The target is a GYD domain-containing protein from an unclassified Tardiphaga, with this sequence: MLPAFNEQLAIQAKLNMLLGAEAYDALFLGFECGVIFEDVVHVYVPSADAAIAISIAYPKQVAQAVAGVMKLPISDVHVLPRNYSDV

The starting binder is a nanobody, numbered here sequentially along its chain: QVQLVESGGGLVQAGGSLRLSCAASGSSGRIGVPGWYRQAPGKQRDFLAVILTSGRAVYADSVKGRFTISRDNAKNTAYLQMNSLKVEDTAVYYCAASLSGELFYIYWGQGTQVTVSS

Backbone model:
């Protein structure tokens, strides 16, 4: 399952609310929720640094935001850089 | 194989300060993005801080203004400066880090005890 455009915006807004603008702006600019399959969600940000930092700091908040908007259980989150090398 | 090693924990009086260190052991690669967690007895692990390679840091609200994450690339070491310590800061403190050039692996240390007495 892939979130629709309105669902993408709602997930981003919920993350901003959960984390506050400072943390959101540091780590989640350019965030996009990808495919949800068997309670696992793949999410993307432009930077490998930010992907790692989110995996350390906020995996539960990402799961909460996605689950709340999509009305699906989320048990695991994979945070990935958006198909780009870290040059 | 990579091992993260925390140091600098111990006993400190409330209002005091400690600096924790996290280093990669052996000839392992360079620390990429480090962060700190803690776990008090009977509680879940709490995120504390993470610092990007740009130097931009993100803190949990509970420690903002009291704790500072930093890194020294020449020493391949991350630090957590903890000021104005409170009894409720008593916990085992863990570092976590990626290594430069590795995207999918977060390494964890074994933890260092911090005890804040009143």

All the structures and binding effects that follow were computed, and none was measured.

The first mutant carried Leu52Gly in the binder's CDR2, where the leucine had rested against the target's Leu27 and Asp49. With this change in the binder, predicted affinity fell sharply, and no reliable bound arrangement emerged. Glycine has no side chain, so the change probably uncovered a greasy patch that leucine had shielded from water. The starting design remained the template, the best design so far.

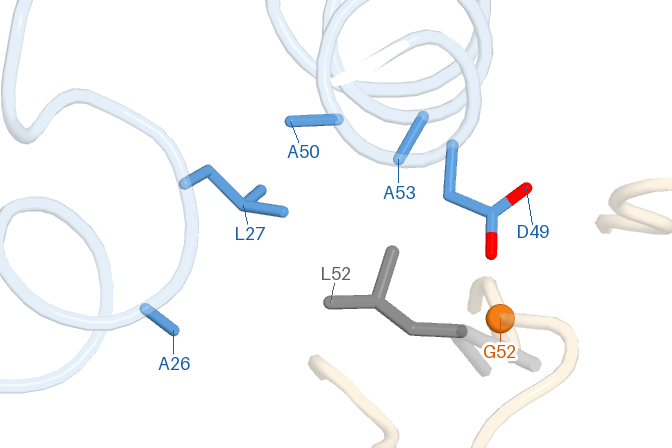
Leu52Gly is shown near the target's Leu27 and Asp49, with the old side chain in gray, the new in orange and target residues in blue. Here and below, any dashes link polar atoms that lie close in one sampled model; the discussion ignores those that don't recur across predictions.

Val50Asn altered a CDR2 valine that lay against the target's Ala53 and Ile56. This variant was predicted to bind much less strongly, and its position on the target was uncertain. Asparagine is close to valine in size, but its amide needs hydrogen-bond partners, which those hydrocarbon side chains cannot supply.

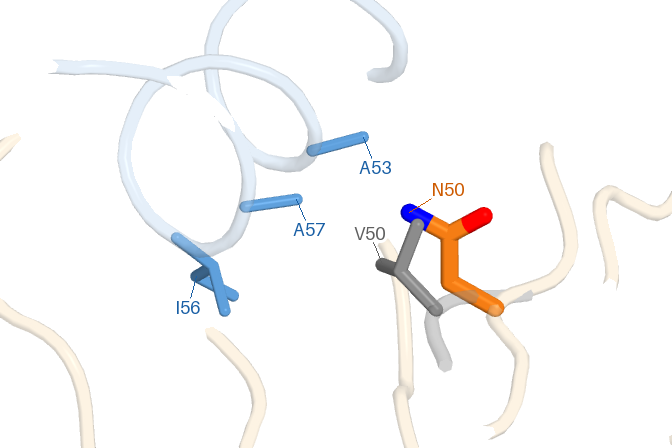
Val50Asn is shown with the target's Ala53, Ile56 and Ala57.

The next mutant combined Gly35Trp in CDR1, Leu52Tyr in CDR2 and Phe104Asp in CDR3. The glycine had grazed the target's Ile56, the leucine had met its Leu27 and Asp49, and the phenylalanine had touched its Leu80. The variant showed far poorer predicted binding, with no dependable model of the complex. Crowding by the new rings or a charge at a hydrophobic contact could each have been responsible.

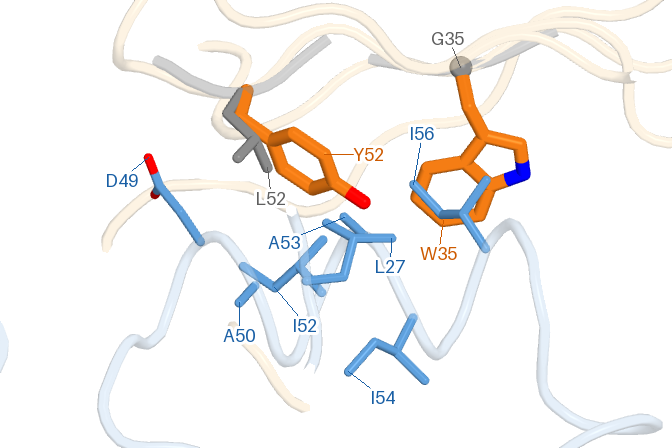
Leu52Tyr and Gly35Trp are overlaid on the template's pose, near the target's Leu27, Asp49 and Ile56.

Ser98Trp replaced a small CDR3 residue that sat against the target's Ile52. When tryptophan went in, computed affinity dropped steeply and the binder could not be placed with confidence. A hydrophobic neighbor does not guarantee room for a larger hydrophobic group, and the indole ring probably did not fit.

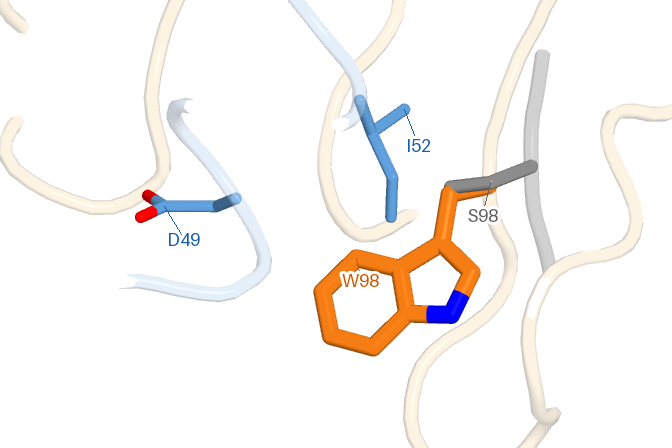
Ser98Trp is shown beside the target's Asp49 and Ile52.

Gly35Leu, Ser98Gln and Ile106Ser came together. Gly35 and the CDR3 residue Ile106 had both bordered the target's Ile56, the glycine only faintly, while Ser98 had met its Ile52. The variant was expected to bind far less strongly and gave no trustworthy pose. It added bulk at two small positions and removed hydrophobic surface at another, and any of these might have spoiled the fit.

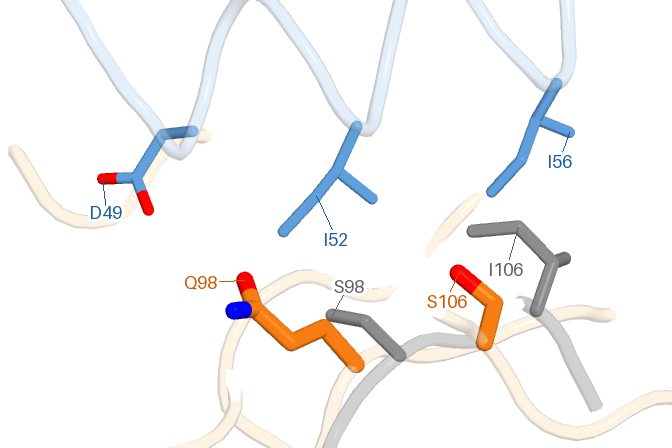
Ser98Gln and Ile106Ser are shown with the target's Ile52 and Ile56.

Gly35Asp was paired with Tyr59Trp in CDR2. The old residues had only brushed the target, at Ile56 and Tyr58 respectively. The pair showed much poorer binding in the prediction, again without a settled complex. Burying a carboxylate beside isoleucine would be costly, although the tryptophan may also have contributed.

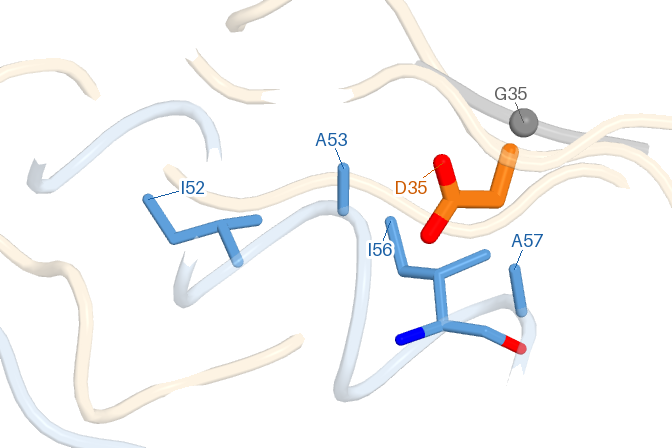
Gly35Asp is overlaid on the template's pose, near the target's Ala53 and Ile56.

Leu52Ile and Ser54Val both lay in CDR2, where the leucine had contacted the target's Leu27 and Asp49 and the serine had just reached that aspartate. With both in place, modelled affinity fell a long way, and the docking was unresolved. Isoleucine branches closer to the backbone than leucine, so shape may have mattered, but the valine could equally have disturbed the loop.

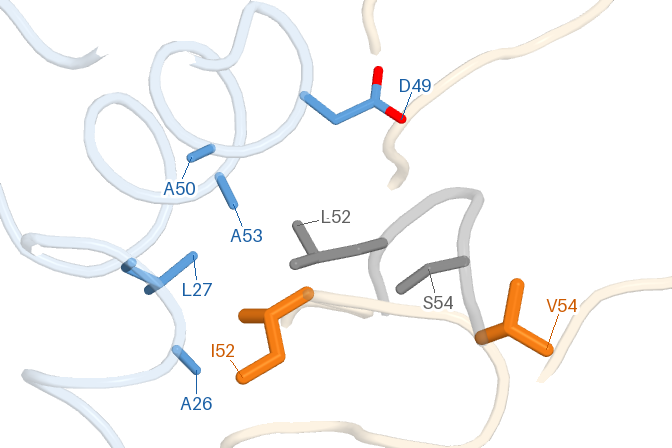
Leu52Ile and Ser54Val are shown near the target's Leu27 and Asp49.

Phe104Ile exchanged the CDR3 ring that leaned on the target's Leu80 for a branched aliphatic group. This variant was predicted to bind more strongly. Isoleucine kept the contact with Leu80, so the contacts alone did not explain the gain, though the more compact side chain may have settled in more easily. This mutant became the template.

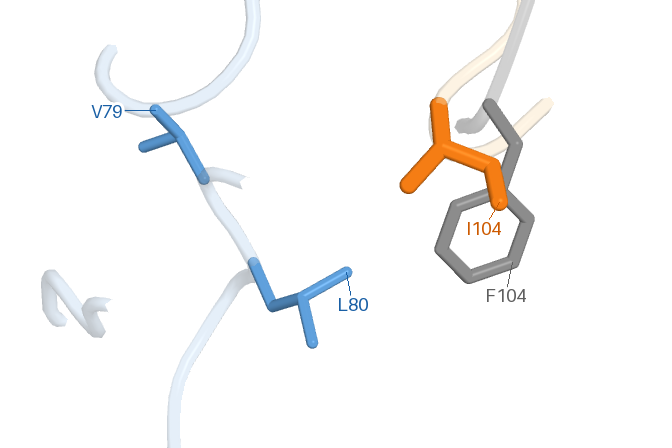
Phe104Ile is shown with the target's Val79 and Leu80.

Val50Glu changed a valine that, in the new template, rested on the target's Ala53. The variant showed far poorer computed binding and no credible bound structure. Together with the asparagine result, this suggested that the site could not pay the cost of stripping water from a polar group.

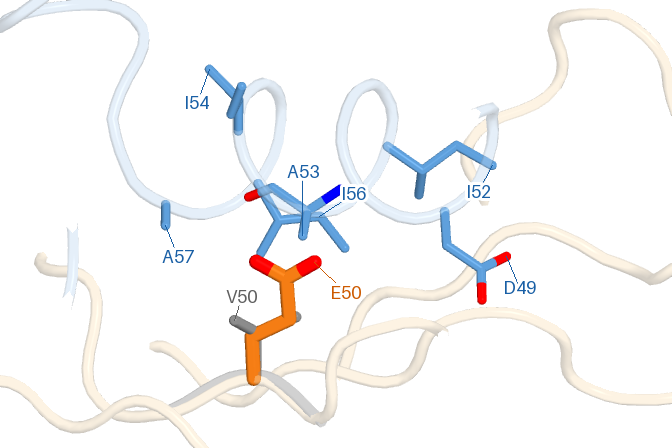
Val50Glu is overlaid on the template's pose, near the target's Ala53, Ile56 and Ala57.

The next mutant joined Gly29Asp and Arg30Ser in CDR1 to Leu103Pro in CDR3. Neither CDR1 residue had made lasting contact, while the leucine had lain against the target's Tyr84. When all three went in, predicted affinity rose. The CDR1 positions stayed clear of the target and Pro103 skimmed its Ala48 and Ile52, while the binder's Ile104 gained contacts with the target's Pro81 and Tyr84. Proline may have steadied the loop in a useful shape, but no change was tested alone. All three entered the template.

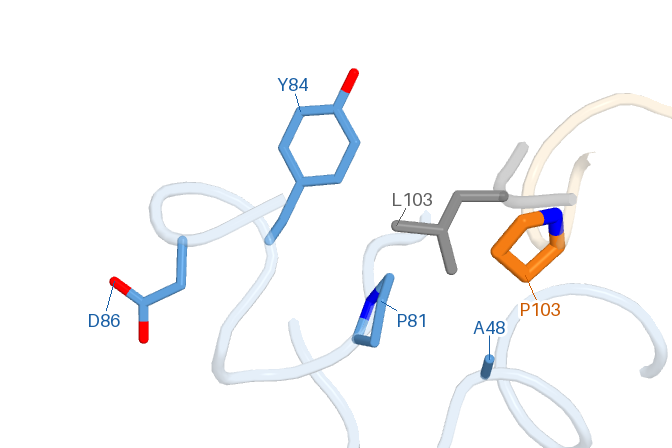
Leu103Pro is shown with the target's Ala48, Pro81 and Tyr84.

Val50Ala, Arg56Asn and Tyr59Leu all altered CDR2. The valine had touched the target's Ala53, the arginine its Ala26 and the tyrosine, lightly, its Tyr58. The variant was predicted to bind much less strongly, and no convincing pose was found. Each replacement was smaller than the original, so together they may have left gaps.

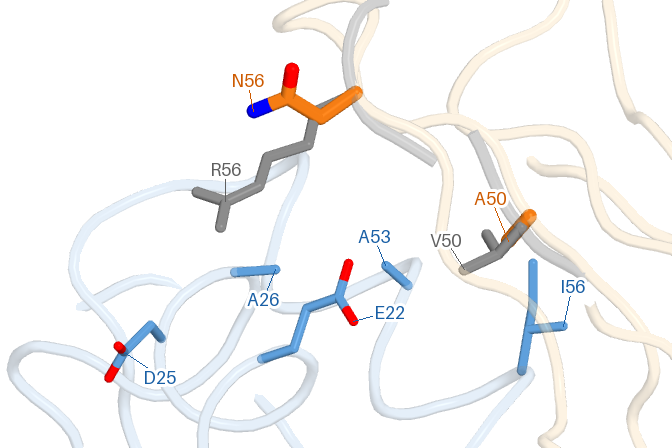
Val50Ala and Arg56Asn are overlaid on the template's pose, near the target's Ala26 and Ala53.

Val50Phe, Thr53Asp and Arg56Pro followed. Val50 and Arg56 had met the target's Ala53 and Ala26, and Thr53 had nestled against its Asp49, hydrogen-bonding through both backbone and side chain. This variant showed far poorer modelled binding and could not be reliably docked. An aspartate facing Asp49 would invite repulsion, phenylalanine could crowd its site and proline could distort the backbone, so the cause stayed open.

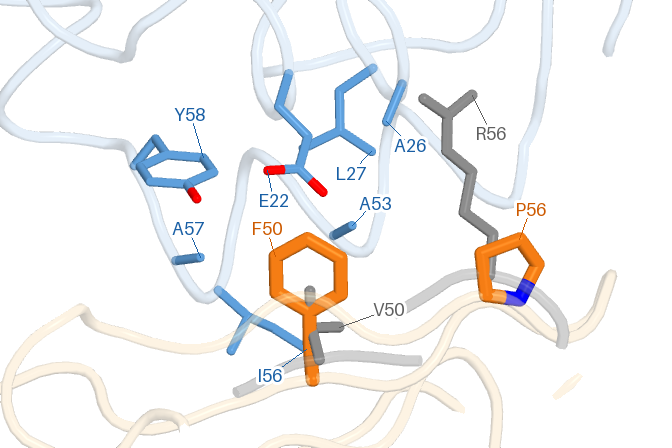
Val50Phe and Arg56Pro are shown near the target's Ala26, Ala53 and Ile56.

Thr53Ile was combined with Tyr59Phe and Ile104Val. The threonine had hydrogen-bonded to the target's Asp49, the tyrosine had grazed its Tyr58, and the isoleucine had lain against its Pro81 and Tyr84. With these changes, expected affinity fell sharply. Ile53 kept the backbone bond and close contact with Asp49 but had no hydroxyl for the side-chain bond. Phe59 made no steady contact, and Val104 only brushed the target's Ile52. The missing hydroxyl and the shorter reach at 104 were both plausible costs.

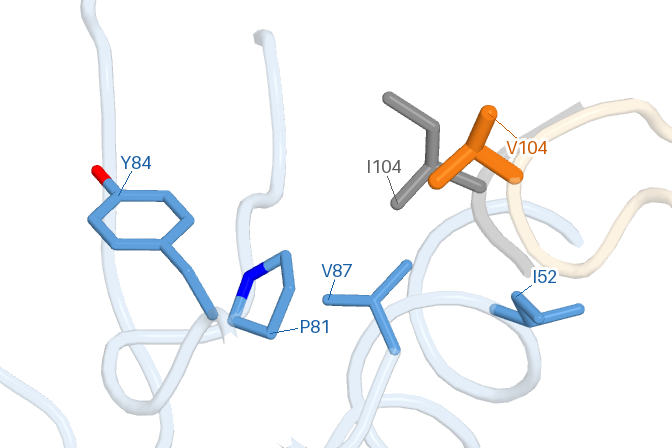
Ile104Val is shown with the target's Ile52, Pro81 and Tyr84.

Pro34Ala in CDR1 came with Gly55Asp in CDR2. The proline had been in marginal contact with the target's Ile56, and the glycine had no regular partner. The variant was expected to bind more strongly. Neither new residue held a contact, but the binder's Ile104 left the target's Tyr84 and gained its Ala48 and Ile52. The benefit therefore seemed indirect, perhaps through loop shape, and could not be assigned to either change. Both were carried into the template.

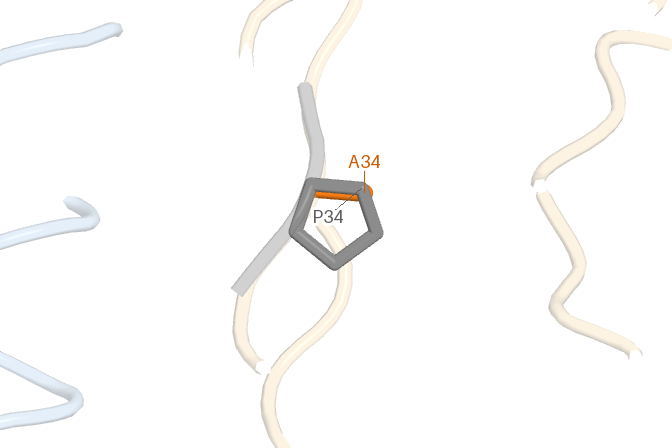
Pro34Ala is shown, with no target residue close enough to be drawn.

Val58Asp in CDR2 was paired with Ile104Phe. The valine had sat against the target's Ala23 and Leu27, and the isoleucine against its Ala48, Ile52 and Pro81. The variant showed much poorer predicted binding. Asp58 formed a hydrogen bond with the target's Tyr58 but gave up the hydrophobic contacts, probably a poor trade. Phe104 met the target's Ala51, Ile52 and Pro81, yet it reversed an earlier gain and may have shared the blame.

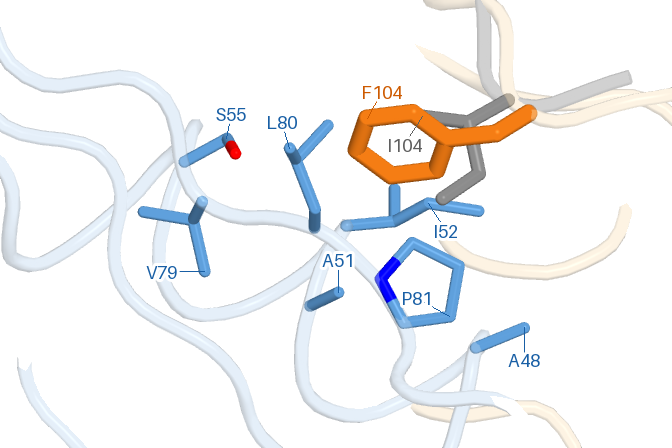
Ile104Phe is shown among the target's Ala48, Ala51, Ile52 and Pro81.

Leu52Phe, Arg56Ser and Ile106Val came next. In the template, the leucine touched the target's Leu27, the arginine its Ala26, and the isoleucine its Ile52, Ser55 and Ile56. When these went in, computed affinity dropped greatly. Phe52 kept Leu27 and reached the target's Ala53, but Ser56 lost touch, Val106 retained only Ile56, and the binder's Val58 came away from the target's Ala23. The larger ring apparently could not make up for the packing lost around it.

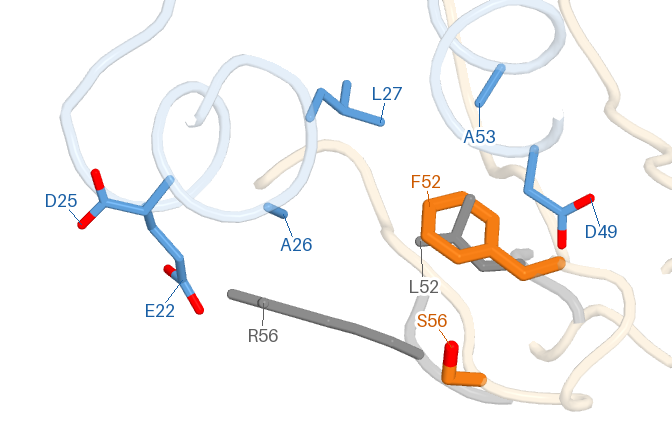
Leu52Phe and Arg56Ser are shown near the target's Ala26, Leu27 and Ala53.

Val33Gln in CDR1 accompanied Ser98His. The valine had fitted against the target's Asp49, Ile52 and Ala53, and the serine against its Ile52. The variant was expected to bind far less strongly. Both new residues kept those contacts, and Gln33 added hydrogen bonds to Asp49 and to the backbone of Asp49 and Ala53. The binder's Tyr37 also bonded to the backbone of the target's Ile56 and Ala57, and its Val50 regained Ile56. However, the binder's Thr53, Arg56 and Ala96 lost packing against Asp49, Ala26 and Ile56, respectively. The larger side chains may have shifted the binder, at a cost the new bonds did not repay.

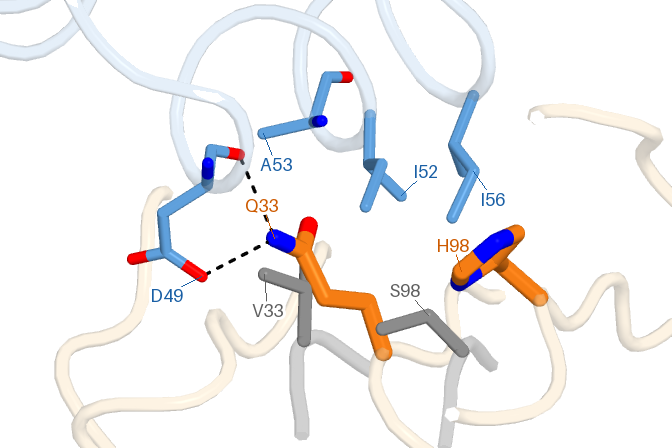
Val33Gln and Ser98His are shown with the target's Asp49, Ile52 and Ala53.

Arg56Val and Val58Met changed the CDR2 residues that covered the target's Ala26 and its Ala23 and Leu27, respectively. The variant showed poorer modelled binding. Val56 made no lasting contact, and Met58 touched Ala26 and Leu27 but not Ala23. The binder's Ile104 also lost the target's Ala48 and Ile52, suggesting that the disturbance spread across the interface.

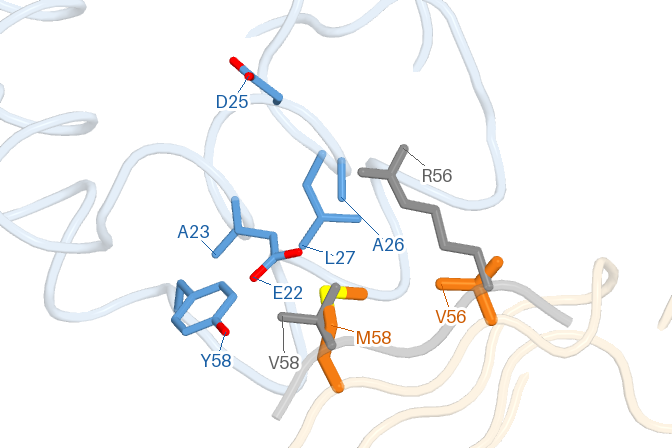
Arg56Val and Val58Met are shown with the target's Ala23, Ala26 and Leu27.

Gly35Ala and Val58Ile each added a single carbon, where the glycine had skimmed the target's Ile56 and the valine had met its Ala23 and Leu27. With both in the binder, predicted affinity fell. Ala35 pressed against Ile56, and Ile58 added the target's Ala26 to the existing contacts. These gains did not explain the decline, though one or both sites may already have been full.

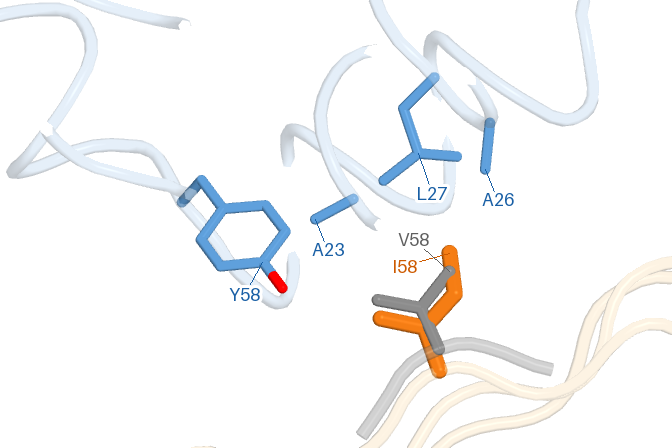
Val58Ile is shown with the target's Ala23, Ala26 and Leu27.

The best design overall was the last template, which carried Gly29Asp, Arg30Ser, Pro34Ala, Gly55Asp, Leu103Pro and Phe104Ile. It had a confidently modelled interface and was predicted to bind far better than the starting nanobody.

Its sequence was: QVQLVESGGGLVQAGGSLRLSCAASGSSDSIGVAGWYRQAPGKQRDFLAVILTSDRAVYADSVKGRFTISRDNAKNTAYLQMNSLKVEDTAVYYCAASLSGEPIYIYWGQGTQVTVSS

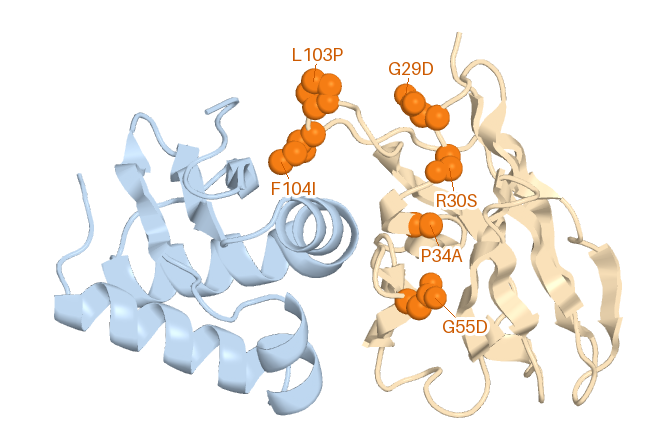
The final complex is shown with the target in pale blue, the binder in pale orange and the side chains that differ from the start as orange spheres.

For this target, the predictions favored closely fitted, mostly nonpolar side chains against its helices. The binder's Val33, Val50 and small Ser98 covered the target's Ile52 and Ala53, while its Ala96, Ile106 and framework Trp108 gathered around the target's Ile56. Its framework Phe47 lay against the target's Ala57 and Tyr58, and its Leu52, Val58 and long Arg56 covered the target's Ala23, Ala26 and Leu27. At binder position 104, isoleucine was preferred to phenylalanine and finally reached the target's Ala48, Ile52 and Pro81. Polar anchors came from the binder's Thr53, hydrogen-bonded to the target's Asp49, its Arg45, bonded to the backbone of the target's Ile56, and its Lys64, in a salt bridge with the target's Glu22.

The predictions argued against polar groups at binder position 50, removing the side chain at 52 and adding bulk at 98. Less certainly, since the changes came in combinations, they favored keeping Gly35, the hydroxyl of Thr53, Arg56, Val58 and Ile106. Extra contacts or hydrogen bonds were no guarantee of improvement. The predicted gains came from leaving the central contacts in place while adjusting position 104 and the loop residues at the margins.